Antibody Fv design against a Pseudomonas ArsR family transcriptional regulator

The target is an ArsR family transcriptional regulator from Pseudomonas.

Target sequence: MPLDLDEIIKALSHPVRRDILHWLKDPAVEFPDQYHSTEHGVCAGQIDQRCGLSQSTVSAHLATLQRAGLVSSQKIGQWHFFQRNEATIQAFLTQMSEEL

Starting Fv, numbered sequentially along each chain: VH: QVQLVQSGGEVKKPGASVKVSCKASGYDDDDGELSWVRQAPGQGLEWMGWITLDDGQANYEQKFQGRVTMTTDTSTGTAYMELRSLTSDDTAVYYCAREAPFDQQQSGGGVLAVWGQGTTVTVSS VL: DIQLTQSPDSLAVSLGERATINCKSSQSLYYGGFGNGFRAWYQQKPGQPPKLLIYWADKLASGVPDRFSGSGSGTDFTLTISSLQAEDVAVYYCQQEYDFVFTFGGGTKVDIK

All structures and binding outcomes here are computed predictions, not measurements.

The first variant is light-chain G33->P, at a CDR-L1 glycine whose backbone hydrogen-bonds to that of target P32. This variant is predicted to keep its affinity, and the parent sequence stays unchanged. Proline packs against target D33 instead, perhaps an even trade for the lost bond.

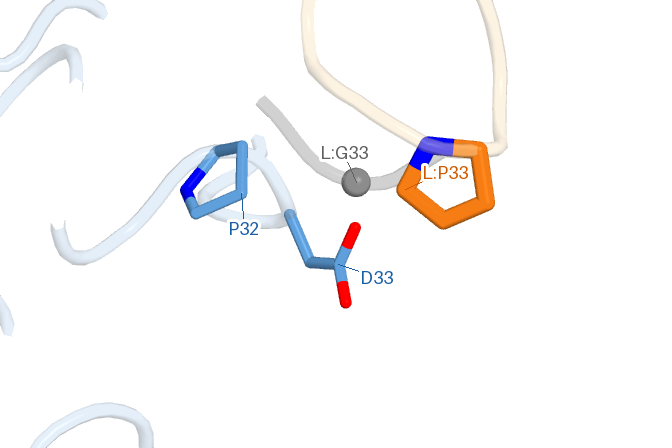
Light-chain G33->P near target P32 and D33, with the old binder overlaid on the new pose, the old residue gray, the new one orange and the target blue. Here and below, any dashes link polar atoms that lie close in one sampled model; only those that persist from model to model count as bonds in the text.

Heavy-chain S107->T alters a CDR-H3 serine that only grazes target Y35 and W79. Predicted binding stays about where it was, and the change is not kept. Threonine finds no lasting contact, suggesting that this side chain contributes little.

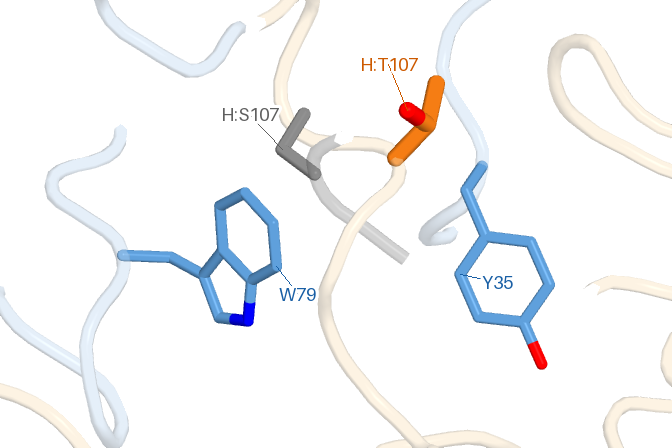
Heavy-chain S107->T with target Y35 and W79.

Heavy-chain D55->F replaces a CDR-H2 aspartate that forms a salt bridge with target K75. The modelled variant may well bind as tightly as the parent sequence, which is retained. Phenylalanine merely brushes K75, but hydrogen bonds appear from heavy-chain E33 to target Q78, and from the backbones of heavy-chain D103 and Q105 to target W79 and Q46, respectively. These may offset the missing salt bridge.

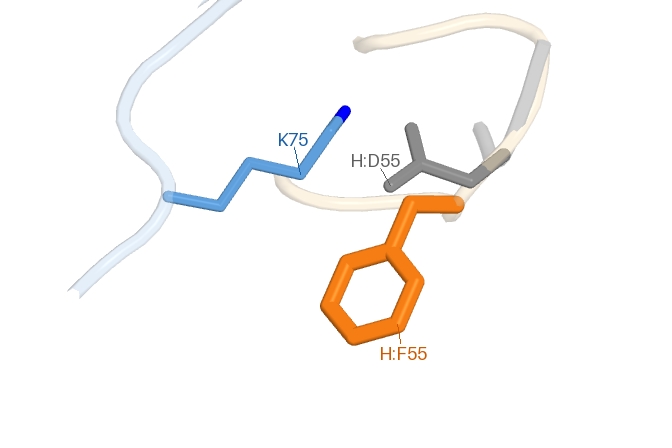
Heavy-chain D55->F with target K75.

Light-chain F100->Y adds a hydroxyl to a CDR-L3 ring that packs against target H36, H40, I76 and F81. Predicted binding deteriorates sharply, and the change is rejected. The model finds no reliable pose, possibly because this snug, partly nonpolar site cannot accommodate the hydroxyl.

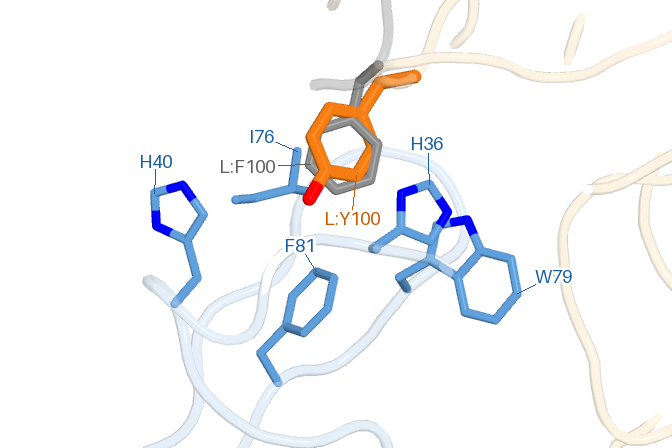
Light-chain F100->Y with target H36, H40, I76, W79 and F81.

Light-chain F100->L puts an aliphatic side chain in place of the same ring. The variant is predicted to lose much of its affinity and is dropped. Again the pose is uncertain. Hydrophobicity alone seems insufficient, since leucine lacks the broad, flat face that phenylalanine offers the target's rings.

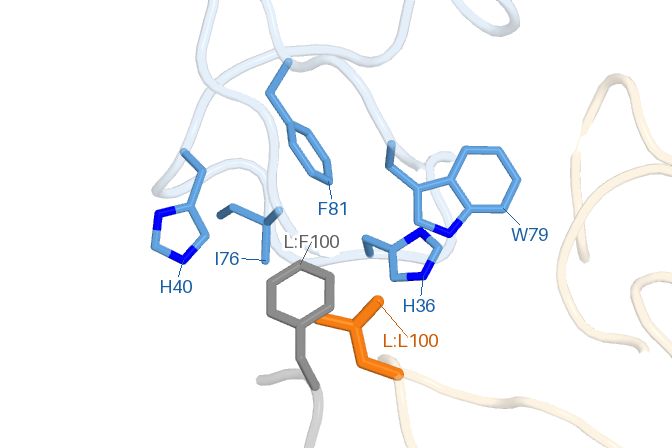
Light-chain F100->L with target H36, H40, I76, W79 and F81.

Heavy-chain E99->D shortens a CDR-H3 acid in marginal contact with target Q78. Computed binding is essentially unchanged, so the parent sequence stands. Aspartate hydrogen-bonds to Q78, but an added polar contact may gain little when it displaces equivalent bonds to water.

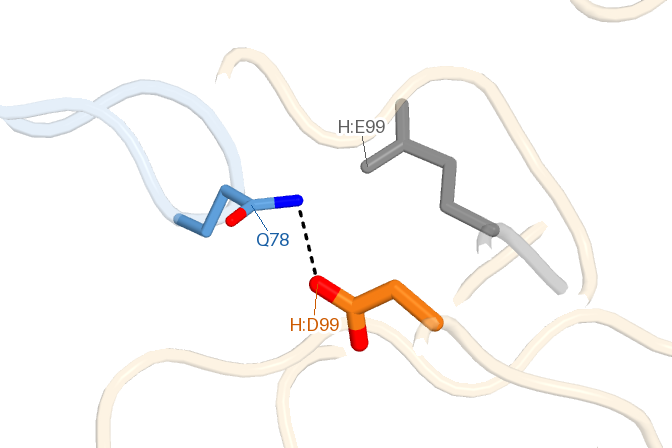
Heavy-chain E99->D with target Q78.

Heavy-chain T52->D changes a CDR-H2 threonine that rests against target G77. The prediction is that this variant binds less tightly than the parent sequence, and it is set aside. No dependable pose emerges. A carboxylate may be costly to bury against glycine, particularly with heavy-chain D54 and D55 already nearby.

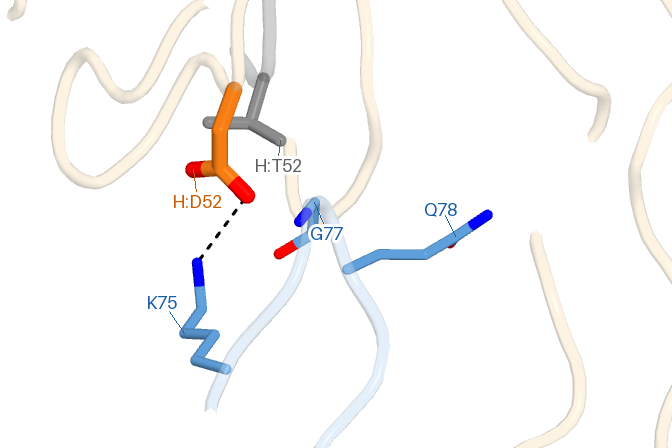
Heavy-chain T52->D with target K75, G77 and Q78.

Heavy-chain E33->R reverses the charge of a CDR-H1 residue that packs on target G77 and hydrogen-bonds to the backbone of target Q78. Predicted binding improves, and this becomes the parent sequence. Arginine still contacts G77, hydrogen-bonds to Q78 and now reaches target W79, although light-chain E97 loses its hydrogen bond to target H36. The long chain and flat guanidinium group suit packing against tryptophan, which plausibly explains the gain.

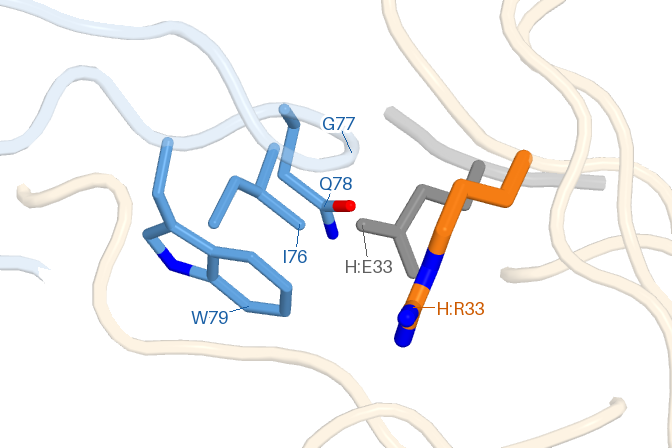
Heavy-chain E33->R with target I76, G77, Q78 and W79.

Light-chain E97->Y changes a CDR-L3 glutamate whose backbone now hydrogen-bonds to target Y35. The variant suffers a large loss of predicted affinity and is discarded. Tyrosine both packs against target H36 and hydrogen-bonds to it, but light-chain F38 loses its packing on H36, and heavy-chain E99 loses a hydrogen bond to target Q78. The ring appears to make its contacts at the expense of others.

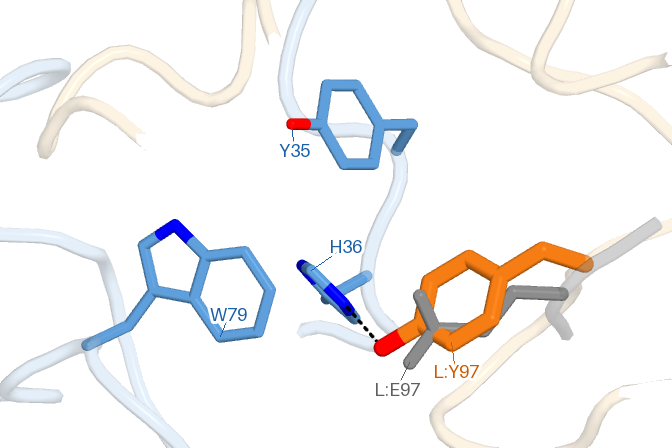
Light-chain E97->Y with target Y35, H36 and W79.

Light-chain F100->V returns to the CDR-L3 phenylalanine, which in this parent sequence touches target W79 as well as H36, H40, I76 and F81. Modelled binding gets much worse, so phenylalanine stays. The complex has no trustworthy pose, and valine is probably too short to span these residues.

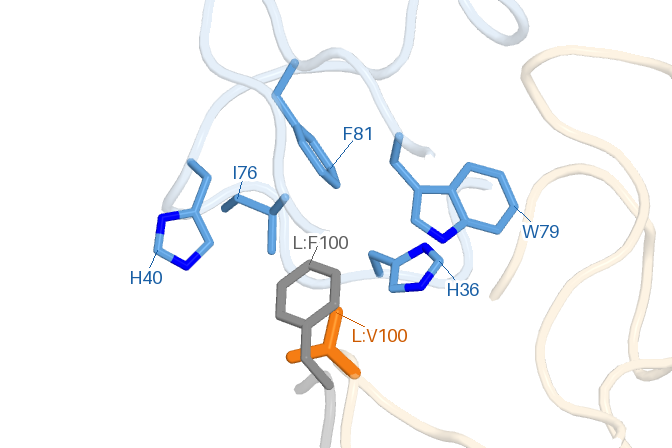
Light-chain F100->V with target H36, H40, I76, W79 and F81.

Light-chain F34->K changes a CDR-L1 residue that lay against target Y35 in the starting design but now has no persistent contact. This variant is expected to bind more tightly than the parent sequence and replaces it. Lysine makes only glancing contact with target D33. Swapping an idle hydrophobic ring for a positive charge near an acid may help, though so light a contact does not settle the reason.

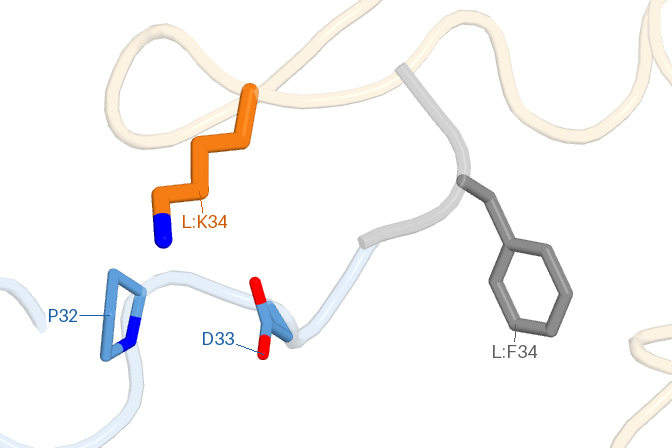
Light-chain F34->K near target P32 and D33, with the old binder overlaid on the new pose.

Light-chain F100->T places a small polar residue where the ring still meets target H36, H40, I76, W79 and F81. Predicted binding falls steeply, and the change is not adopted. The pose is again unresolved. Together with tyrosine, leucine and valine, this suggests a site that needs both the shape and the nonpolar character of phenylalanine.

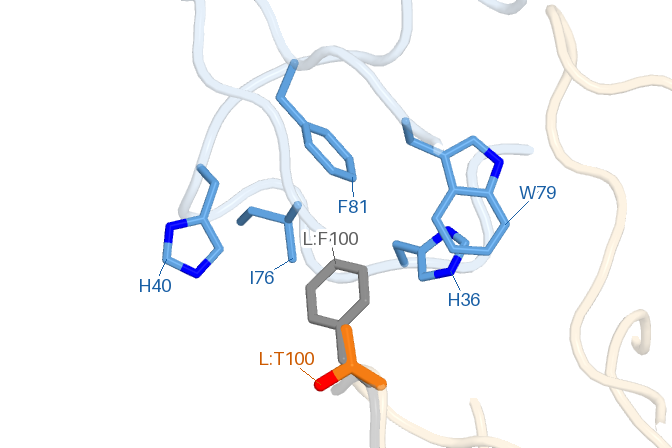
Light-chain F100->T with target H36, H40, I76, W79 and F81.

Heavy-chain G109->P changes a CDR-H3 glycine with no stable contact to the target. The variant gains predicted affinity and is carried forward as the parent sequence. Proline packs against target Y35, a common pairing with aromatic rings, and may also stiffen this glycine-rich loop in a useful shape.

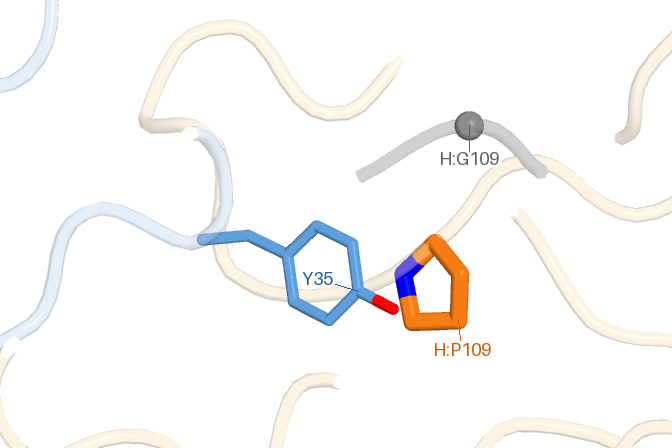
Heavy-chain G109->P near target Y35, with the old binder overlaid on the new pose.

Heavy-chain D103->L replaces a CDR-H3 aspartate whose backbone hydrogen-bonds to target W79. Computed binding gets worse, and aspartate is retained. Leucine holds no contact with the target, and the backbone bond from light-chain E97 to target Y35 also disappears. Since both lost bonds involve the binder's backbone, aspartate may act indirectly by supporting the loop's conformation.

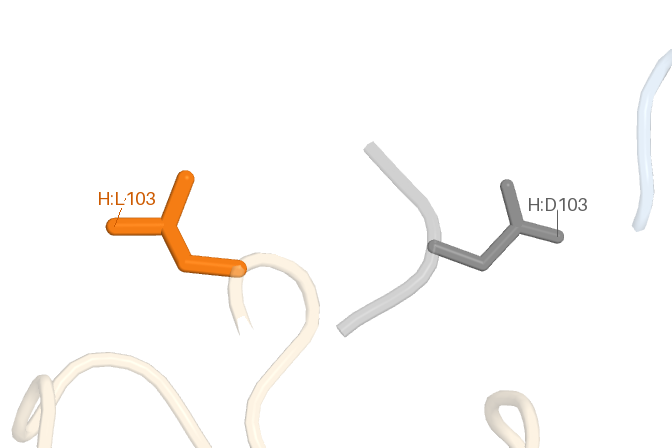
Heavy-chain D103->L, with the old binder overlaid on the new pose and no target residue close enough to draw.

Light-chain E97->I changes the glutamate that now packs against target H36 while its backbone bonds to target Y35. The variant is predicted to bind far less tightly than the parent sequence and is rejected. No convincing pose is found. As both isoleucine and tyrosine fare badly, the position may need glutamate's flexibility, its charge or both.

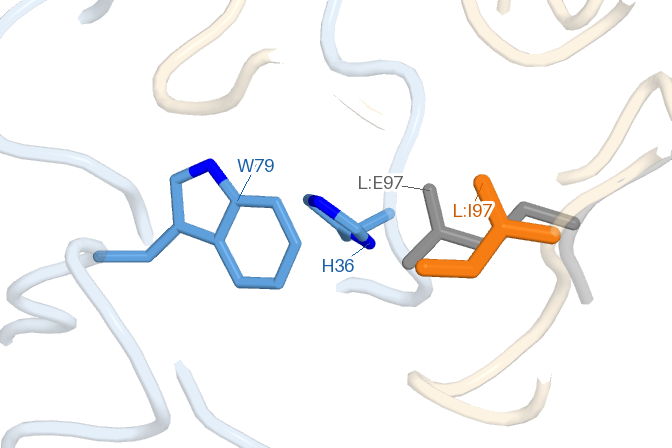
Light-chain E97->I with target H36 and W79.

Heavy-chain D55->T changes the aspartate that now both packs against target K75 and forms a salt bridge with it. Predicted binding deteriorates greatly, and the parent sequence is kept. Threonine scarcely reaches K75. Losing the salt bridge cannot be the whole explanation, because phenylalanine also lost it and was tolerated. That variant gained bonds elsewhere and came from an earlier parent sequence, and either difference could matter.

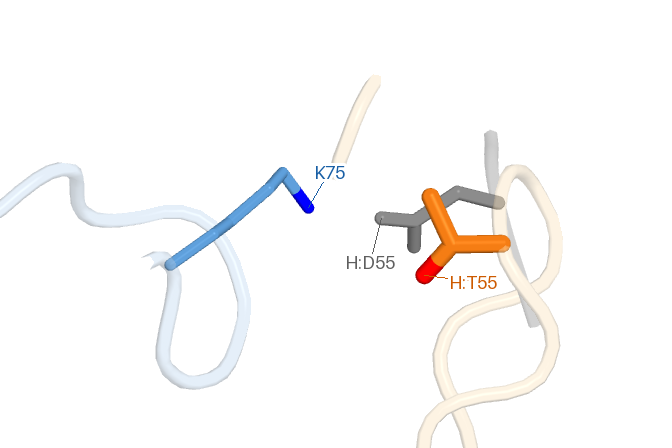
Heavy-chain D55->T with target K75.

The best design combines heavy-chain E33->R/G109->P with light-chain F34->K. It is predicted to bind far better than the starting design, and its interface is modelled with confidence.

Final sequence: VH: QVQLVQSGGEVKKPGASVKVSCKASGYDDDDGRLSWVRQAPGQGLEWMGWITLDDGQANYEQKFQGRVTMTTDTSTGTAYMELRSLTSDDTAVYYCAREAPFDQQQSGPGVLAVWGQGTTVTVSS VL: DIQLTQSPDSLAVSLGERATINCKSSQSLYYGGKGNGFRAWYQQKPGQPPKLLIYWADKLASGVPDRFSGSGSGTDFTLTISSLQAEDVAVYYCQQEYDFVFTFGGGTKVDIK

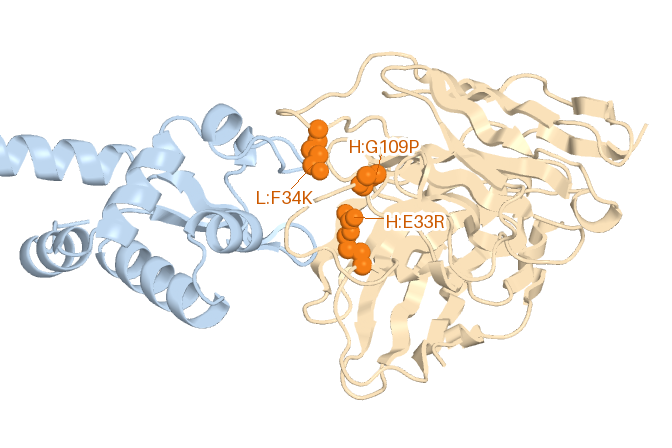
The final complex, with the target pale blue, the binder pale orange and the side chains that differ from the start as orange spheres.

The predictions favor a binder that grips both the target's K75 to F81 stretch and its D33 to H36 loop. Light-chain F100 joins the two, packing against target H36, I76, W79 and F81, and none of the tested replacements is tolerated.

Along the first stretch, the models favor arginine at heavy-chain position 33 against target G77 and W79, threonine at heavy-chain position 52 against G77, and acids at heavy-chain positions 54 and 55 facing target K75. Along the loop, they favor proline at heavy-chain position 109 against target Y35, lysine at light-chain position 34 beside target D33, and glutamate at light-chain position 97 against target H36. Heavy-chain W50, Q57, F102, Q105 and Q106 and light-chain Y31 also support the modelled interface, but their alternatives are untested.

The predictions argue against replacing light-chain F100, putting a ring or branched hydrophobe at light-chain E97, and making the heavy-chain changes T52->D, D55->T or D103->L. They also caution against judging a change by its own new contacts, since a side chain can gain a hydrogen bond while predicted binding stays level or falls.